# Shaping a minibinder against tagatose-6-phosphate kinase

The starting design is a 64-residue minibinder that lays its fourth strand alongside a strand of its target, tagatose-6-phosphate kinase from Lactobacillales.

Target sequence: MPAGLSDDYYAKLIHLCNKKNKDVILDCSGKALQEVLSKKDKPLLIKPNKEELAALIGKPVQTSVGELKNILSSSLFDDIEWIVVSMGKDGAFAKHKNTFYQVTIPKIDVINPVGSGDATIAGFAQSLANYQSDETILKHGNTLGMLNAQEKITGRVNMQNYHNLVDQIQITQV

Starting binder: MELFLYRREFEFPLDDNVTVVGRLLRNLDDPSKDVLALTFRDRDGHSVTVLQPARDEDREIFSQ

Here is the predicted structure of the unmutated complex.
């Protein structure tokens, strides 16, 4: 057998974190994500992209508001407080509890997209841990992701352009 | 105005399958709001990021 993690590794880690009252953000797909979704202990936030979501539900994902609301309201996602579906240049679609948001981002010149997911997650982590509003959380995470994509060096963000980008993100409750 | 910066990160292999990346996520206006984000990432790119308030010991690790 190839060396690797069992499919339930992240489910076990999330259980331990929940027992210690630590919030977690999960970025996984496939069997690992299915294992987490089958357990009672949930991450605070998951961030699938469209393709990962499609694989999880076993059918293509149409990106209309109605379709996304139906998918994210299913019992498959019970008790997950935050779901953010990343859609690249098309922005993101988010569910927080029973509230849904469409996130519209400006066009940017992407120099190096590597690490943009990690930067987005760091932004979510920072604003979630500080109990910021839904709008702030969604804006901050996506802004850090975009700042990363504009950098030549993976994993770095230039905060000088932060305020310009954050002001161009539109959060629409739908 | 709050400024959110990557100040520094550390990275080390936990084992053959998992790498840990630690990030100090700073709130420059109020250090009591600093967050330590610990990311456990596997070889497939899957990860869990654990959120916790930063402690003084955590800040000292990143001050070098």
């Amino acid at each position: 057998m190839p060396a690797g993690l069992s499919d339930d590794y992240y489910a076990k880690l999330i259980h331990l974190c929940n027992k210690k009252n630590k919030d977690v953000i999960l970025d996984c797909s496939g069997k690992a994500l299915q294992e987490v979704l089958s357990k009672k202990d949930k991450p605070l936030l998951i961030k699938p992209n469209k393709e990962e979501l499609a694989a999880l539900i076993g059918k293509p994902v149409q990106t209309s508001v109605g379709e996304l609301k139906n998918i994210l309201s299913s019992s498959l996602f019970d008790d997950i407080e935050w779901i953010v579906v990343s859609m690249g240049k098309d922005g993101a679609f988010a569910k927080h509890k029973n509230t849904f948001y469409q996130v519209t981002i400006p066009k940017i010149d992407v120099i190096n997209p590597v690490g943009s997911g990690d930067a987005t997650i760091a932004g979510f982590a920072q604003s979630l841990a500080n109990y910021q509003s839904d709008e702030t959380i969604l804006k901050h995470g996506n802004t850090l992701g975009m700042l990363n994509a504009q950098e030549k060096i993976t994993g770095r963000v230039n905060m000088q352009n932060y305020h310009n980008l954050v002001d161009q993100i539109q959060i629409t409750q739908v | 105005m709050e400024l959110f910066l990557y100040r520094r990160e550390f990275e080390f292999p936990l084992d053959d399958n998992v790498t840990v990346v630690g990030r100090l996520l700073r709130n420059l206006d109020d250090p009591s709001k600093d967050v330590l984000a610990l990311t456990f990432r596997d070889r497939d790119g899957h990860s869990v990021t654990v959120l916790q308030p930063a402690r003084d010991e955590d800040r000292e690790i990143f001050s070098q």

Binder Ser47, Thr49 and Leu51 form backbone hydrogen bonds with target Asp27, Ile25 and Asp23. On one side of this pairing, binder Phe40 and Val48 meet the target helix bearing Leu13. On the other, binder Leu25 and Val35 rest against the helix bearing Gln126, while binder Arg23 and Arg41 form salt bridges with target Asp118.

All structures and effects described here are computed, and none has been checked by experiment. Each mutant is built from and compared with the reference, the best design up to that point.

## The N-terminal loop and the binder's sheet

What does glutamine do in place of binder Leu3, a loop residue that grazes target His163?

Prediction: The modelled interaction is essentially unchanged. Gln3 finds no lasting partner, and the leucine probably had little to give up.

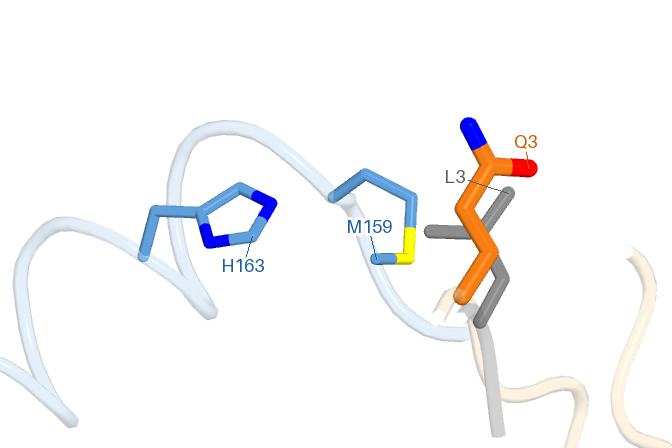
Glutamine (orange) in place of binder Leu3 (gray), with target Met159 and His163 (blue). Dashes in these pictures mark polar contacts in a single prediction; the discussion ignores those that don't recur across predictions.

Binder Val48, on the fourth strand, sits against target Tyr10, Leu13, Ile14 and Val24. What if threonine takes its place?

Prediction: The result is a large predicted loss. Thr48 no longer reaches target Ile14, and binder Val50 loses target Val24, although the N-terminal loop adds contacts. Threonine is shaped like valine, so the likely cost is burying a hydroxyl in a hydrophobic pocket.

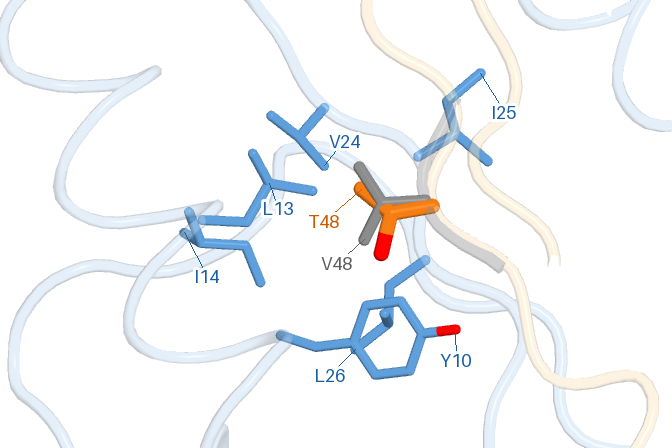
Threonine in place of binder Val48, with target Tyr10, Leu13, Ile14 and Val24.

How does the binder fare with leucine in place of both Phe40, which leans on target Leu13, and Gln52, which brushes target Lys22?

Prediction: The modelled interaction gets weaker. Leu52 settles against target Lys22, but Leu40 only skims target Tyr9, Tyr10 and Leu13. The smaller side chain may cover that helix less well, though the two mutations cannot be separated.

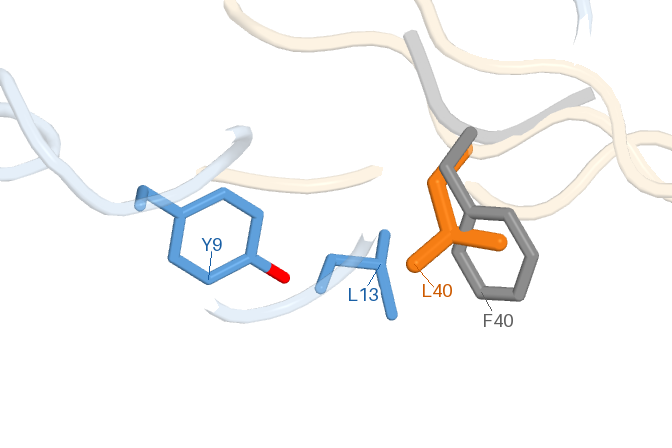
Leucine in place of binder Phe40, with target Tyr9 and Leu13.

What happens with alanine in place of binder Leu25, which reaches from the second strand to target Ala122 and Gln126?

Prediction: This mutant is far less likely to bind, by the model, and has no reliable placement on the target. A methyl group probably cannot fill the space that leucine occupies against the helix.

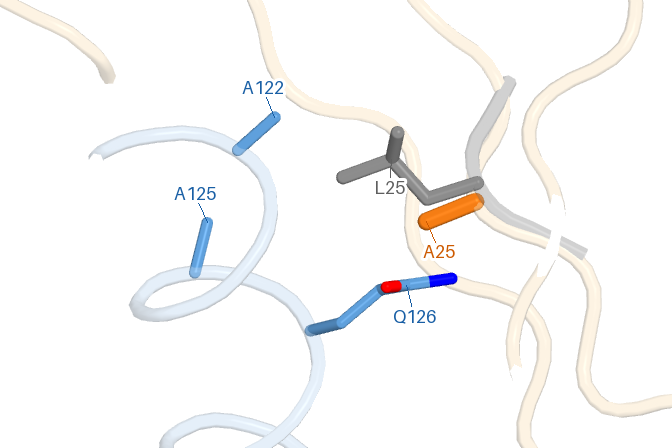
Alanine in place of binder Leu25, with target Ala122, Ala125 and Gln126.

## Flanking loops and the fourth strand

Binder Phe4 lies against target Gln126 and His140, and binder Gln52 is just within reach of target Lys22. What follows from tyrosine in place of Phe4 and lysine in place of Gln52?

Prediction: The predicted effect is strongly negative. Tyr4 moves to target Arg156, Lys52 holds no stable contact, and binder Val50 loses target Val24. The displaced ring or repulsion between the lysines could be responsible.

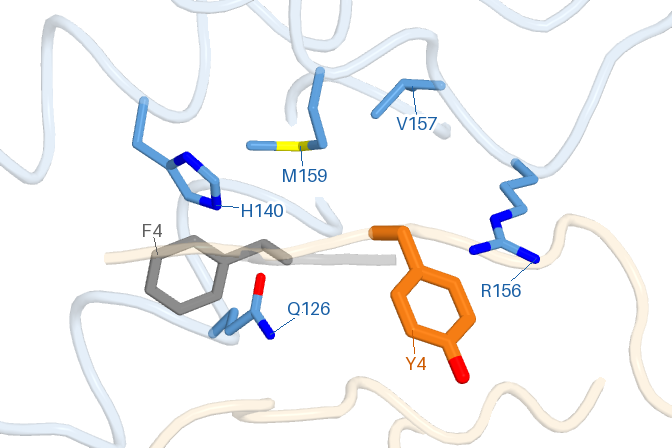
Tyrosine in place of binder Phe4, with target Gln126, His140 and Arg156.

What about aspartate in place of binder Lys33, whose backbone hydrogen-bonds to target Asn130, together with threonine in place of Val48 in the pocket by target Leu13?

Prediction: The modelled interaction gets much weaker. The binder docks differently, with Asp33 hydrogen-bonding to target Tyr9 and Thr48 lying on target Asp23 and Ile25. Thr48 alone already brings a large loss, so the aspartate's share is unclear.

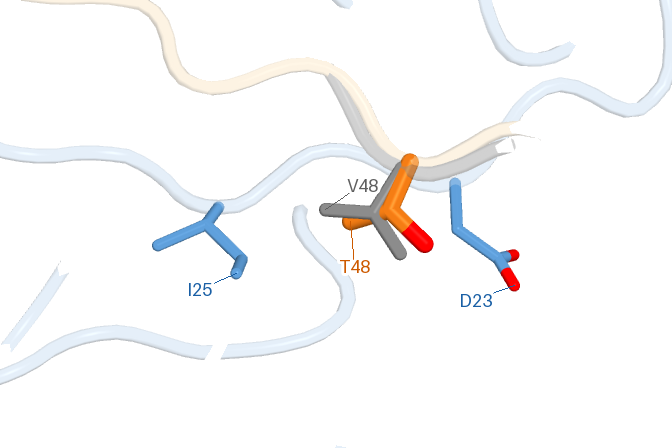
Threonine in place of binder Val48, with the reference overlaid on the mutant's pose beside target Asp23 and Ile25.

How does leucine do in place of binder Val48, among target Tyr10, Leu13, Ile14 and Val24?

Prediction: It brings a predicted gain, and this mutant becomes the reference. Leu48 keeps valine's partners and extends to target Leu26. The longer hydrocarbon seems to fill the pocket better, outweighing a lost backbone hydrogen bond from binder Asp42 to target Tyr10.

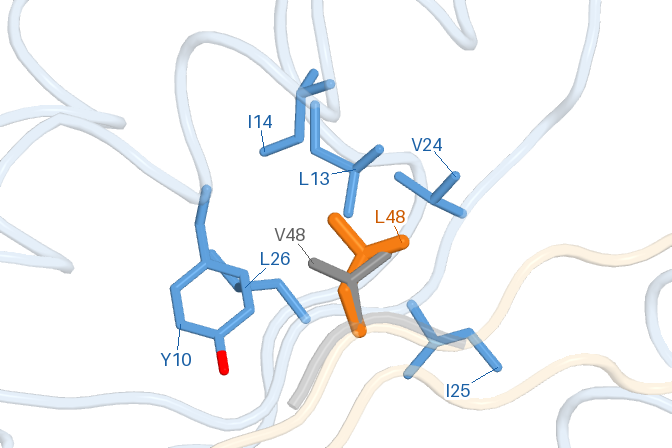
Leucine in place of binder Val48, with target Tyr10, Leu13, Ile14, Val24 and Leu26.

Binder Phe10 has no regular target partner, while binder His46 touches target Cys28 and hydrogen-bonds to target Tyr10 and Ser29. What comes of valine in place of Phe10 and asparagine in place of His46?

Prediction: There is no appreciable change, so the reference stays. Val10 remains off the interface. Asn46 keeps histidine's partners, now bonding to the backbone of target Ser29, which suggests that a smaller polar group can do the same job.

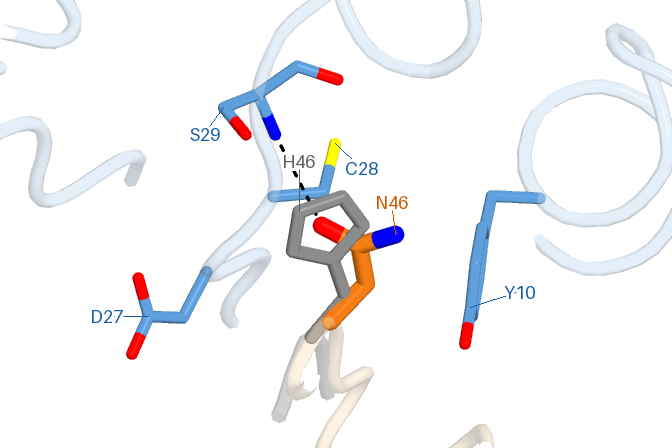
Asparagine in place of binder His46, with target Tyr10, Cys28 and Ser29.

## Around the first two strands

What is the effect of valine in place of binder Asp16, a loop residue with no persistent target contact?

Prediction: The effect is negative. Val16 also stays clear of the target, and the contacts offer no good explanation. Binder Tyr6 loses a hydrogen bond to the backbone of target Gly155, but so does the preceding, neutral mutant.

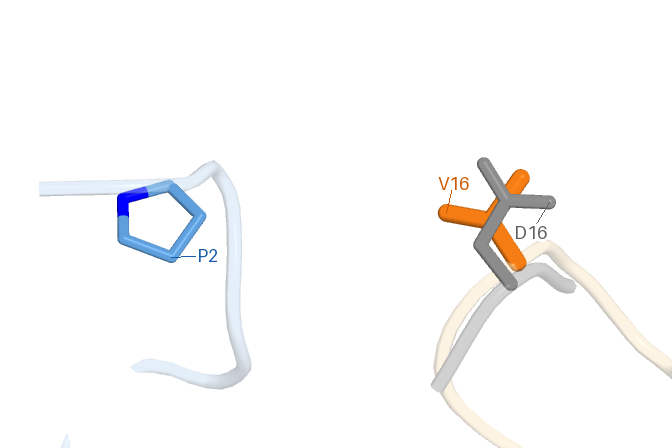
Valine in place of binder Asp16, with target Pro2.

And lysine in place of binder Leu25, against target Ala122 and Gln126?

Prediction: The predicted loss is large. Lys25 retains target Gln126 but not Ala122, and binder Arg26 loses its backbone hydrogen bond to target Gln126. Taken with the alanine mutant, this suggests that the site needs both bulk and nonpolar character.

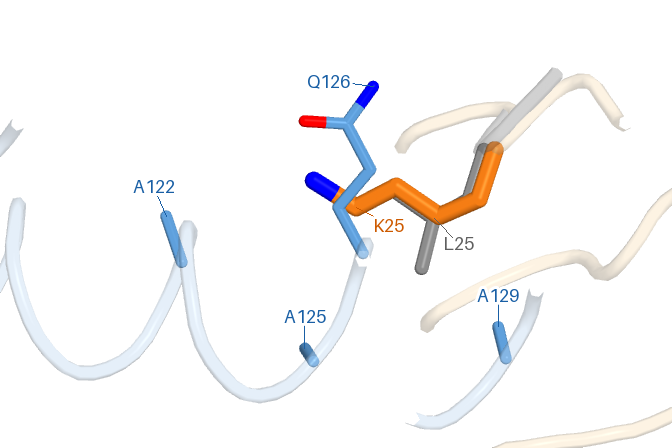
Lysine in place of binder Leu25, with the reference overlaid on the mutant's pose beside target Ala122 and Gln126.

In the reference, binder Glu2 has no stable target contact and binder Leu5 only grazes target Gln126. What happens with alanine in place of Glu2 and methionine in place of Leu5?

Prediction: Modelled binding stays level. Neither new side chain engages the target consistently, although binder Met1 now touches target Gln132. This end of the binder seems loosely held.

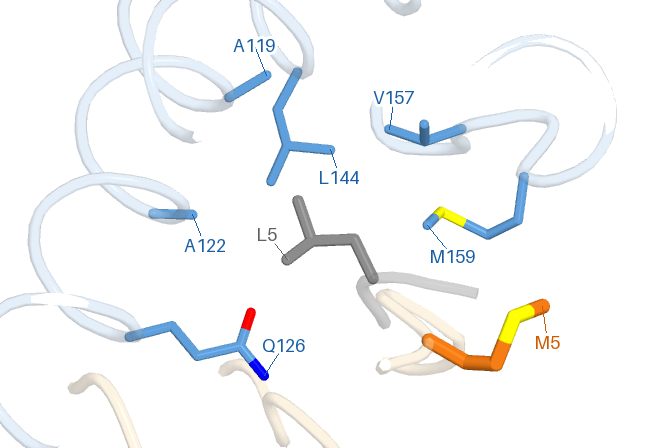
Methionine in place of binder Leu5, with target Ala122, Gln126 and Met159.

## The strand pairing and its surroundings

Binder Arg41 forms a salt bridge with target Asp118, and binder Leu51 pairs with the backbone of target Asp23 while touching target Ile25 and Ala125. What do methionine in place of Arg41 and asparagine in place of Leu51 do?

Prediction: The pair is less likely to bind, by the model. Met41 cannot form the salt bridge. Asn51 hydrogen-bonds to the backbone of target Ala125 but gives up target Asp23 and Ile25. Either the missing charge or the frayed pairing could account for the loss.

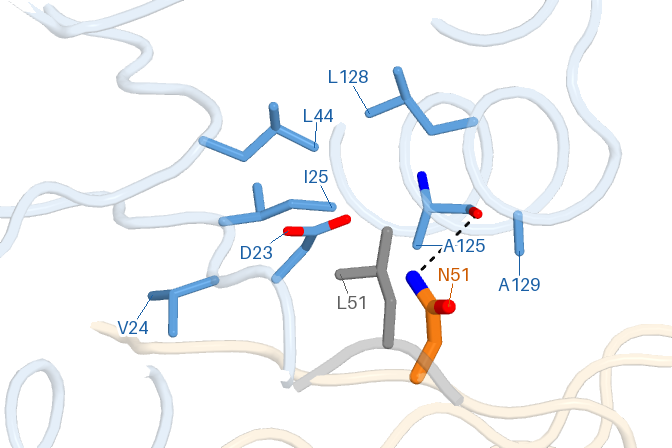
Asparagine in place of binder Leu51, with target Asp23, Ile25 and Ala125.

What if serine goes in place of binder Asp16, outside the interface, and phenylalanine in place of Leu48, which spans the pocket from target Tyr10 to Leu26?

Prediction: The modelled interaction gets far weaker, and no dependable docking emerges. The ring may be too bulky for the pocket, but position 16 is also sensitive, so neither mutation can take the blame alone.

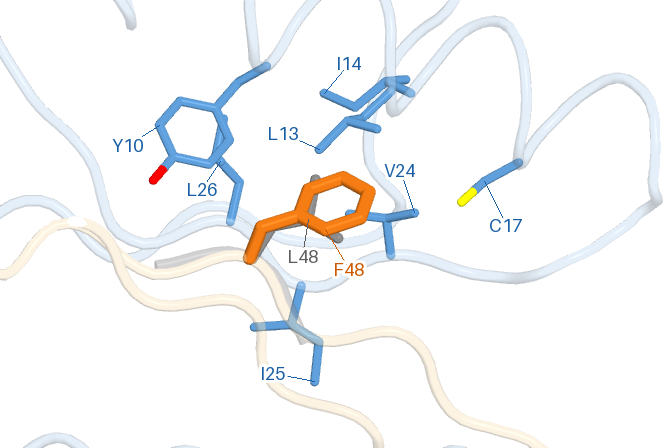
Phenylalanine in place of binder Leu48, with target Tyr10, Leu13, Ile14, Val24 and Leu26.

Binder Leu3 rests on target Met159 in the reference. What does glycine do in its place?

Prediction: It makes little difference. Gly3 loses the contact, while binder Tyr6 picks up target Ala119 and Ala122. As with glutamine here, the leucine appears dispensable.

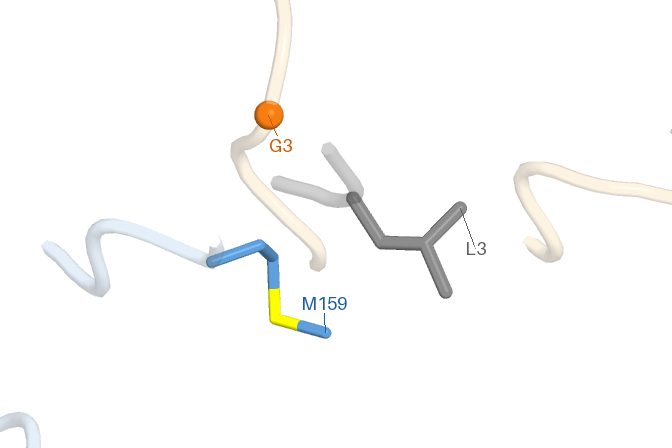
Glycine in place of binder Leu3, with target Met159.

## Across the binder's sheet

How does asparagine fare in place of binder Tyr6, which touches target Gly155 and hydrogen-bonds to its backbone?

Prediction: The predicted effect is neutral. Asn6 has no lasting partner, and binder Val50 gains target Cys17. The tyrosine's hydrogen bond probably adds little.

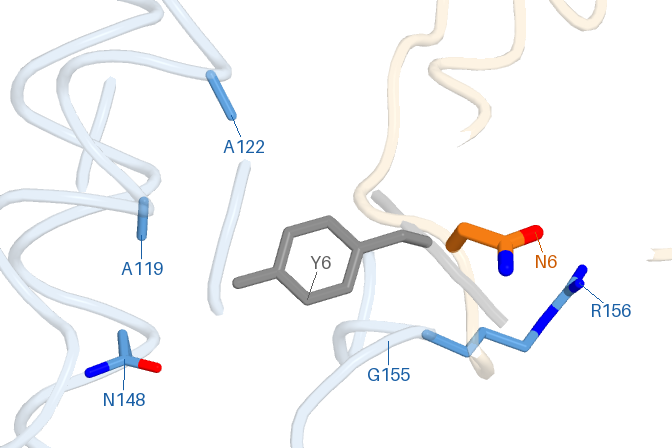
Asparagine in place of binder Tyr6, with target Gly155 and Arg156.

What results from proline in place of binder Asp16, which has no steady partner, and valine in place of Leu48, in the pocket lined by target Leu13 and Leu26?

Prediction: A large predicted loss follows, with no trustworthy placement on the target. This mutant differs from the starting design only by Pro16, which implicates the proline. Its rigid backbone may distort the loop leading to binder Asn17 and Val18, both target contacts in the starting design.

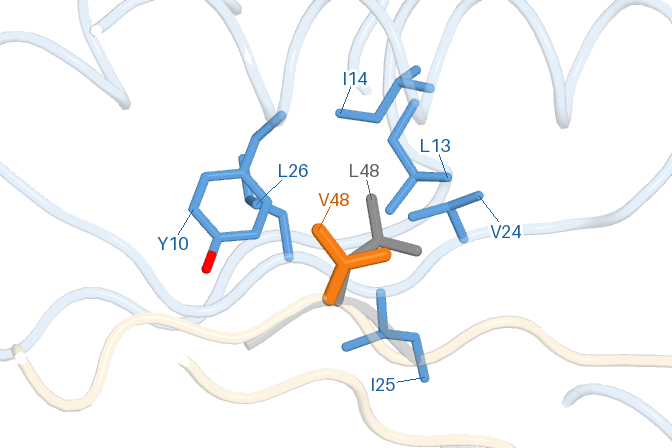
Valine in place of binder Leu48, with target Leu13, Ile14, Val24 and Leu26.

What about phenylalanine in place of binder Leu5, which skims target Gln126, and alanine in place of Lys33, which lies against and hydrogen-bonds to target Asn130?

Prediction: The mutant is about as likely to bind as the reference, by the model. Phe5 meets target Arg156. Ala33 keeps the hydrogen bond to target Asn130, as it comes from the binder's backbone, which may be why the lysine can be spared.

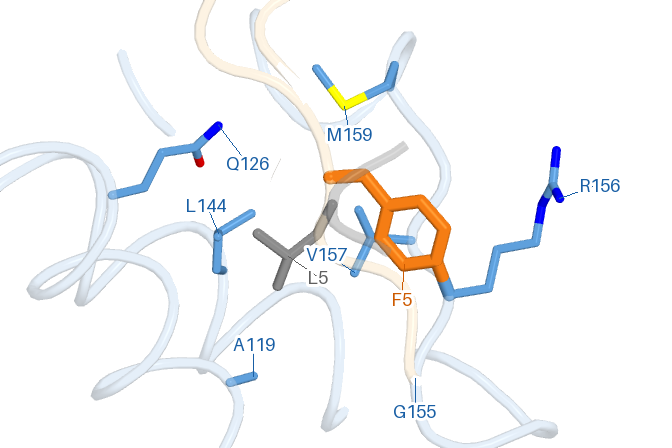
Phenylalanine in place of binder Leu5, with target Gln126, Arg156 and Met159.

Binder Ala37, on the third strand, has no regular target contact, and binder His46 meets target Tyr10, Cys28 and Ser29. What happens with threonine in place of Ala37 and asparagine in place of His46?

Prediction: The modelled interaction gets stronger, and both mutations enter the reference. Thr37 lightly touches target Ala125, Asn46 keeps histidine's partners, and binder Leu51 gains target Ala129. Asn46 is neutral alongside Val10, hinting that Thr37 helps by tightening the packing, but neither is tested alone.

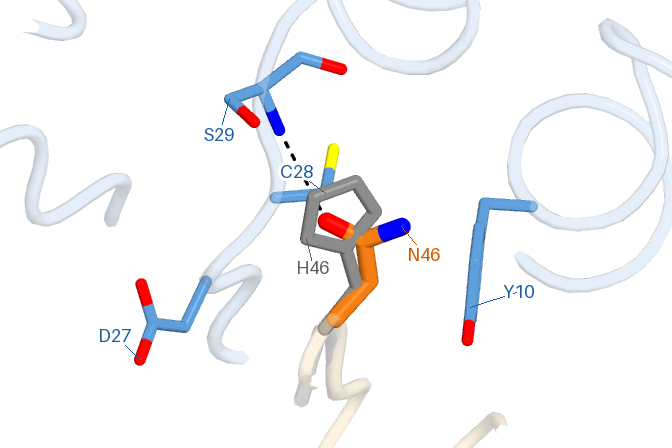
Asparagine in place of binder His46, with target Tyr10, Asp27, Cys28 and Ser29.

## What the target asks of a binder

The best design carries Thr37, Asn46 and Leu48. Its interface is modelled with confidence, and it shows a large predicted gain over the start.

Best design: MELFLYRREFEFPLDDNVTVVGRLLRNLDDPSKDVLTLTFRDRDGNSLTVLQPARDEDREIFSQ

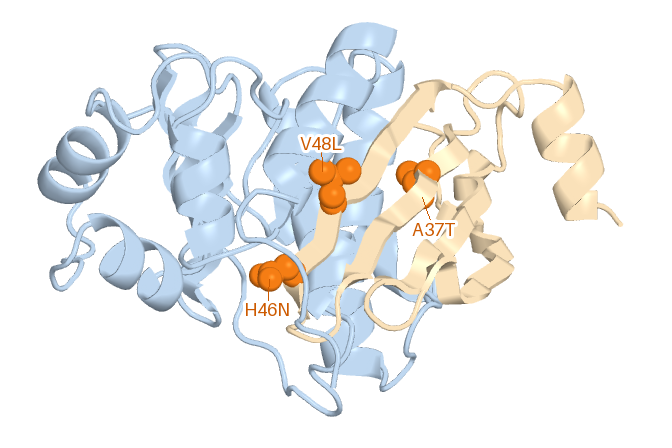
The whole complex, with the target pale blue, the binder pale orange and side chains that differ from the start as orange spheres.

The predictions favor a binder strand paired with target Asp23 through Asp27, with nonpolar packing on both sides. Leucine is the best residue tried at binder position 48, where it reaches target Leu26. Leucine is also preferred at binder position 25, against target Ala122 and Gln126.

On evidence from paired mutations only, the predictions also favor keeping binder Phe40 against target Leu13, Arg41 opposite target Asp118, and Leu51 beside target Ile25 and Ala125. They support binder Thr37 together with Asn46, a polar side chain facing target Ser29. Binder positions 2, 3, 5, 6 and 10 tolerate the replacements tried, as does position 33 with alanine.

The changes to avoid, by the model, are threonine and possibly phenylalanine at binder position 48, alanine or lysine at 25, and Tyr4 combined with Lys52. Binder Asp16 is best left alone, since valine and proline there both bring predicted losses even though it has no steady contact with the target.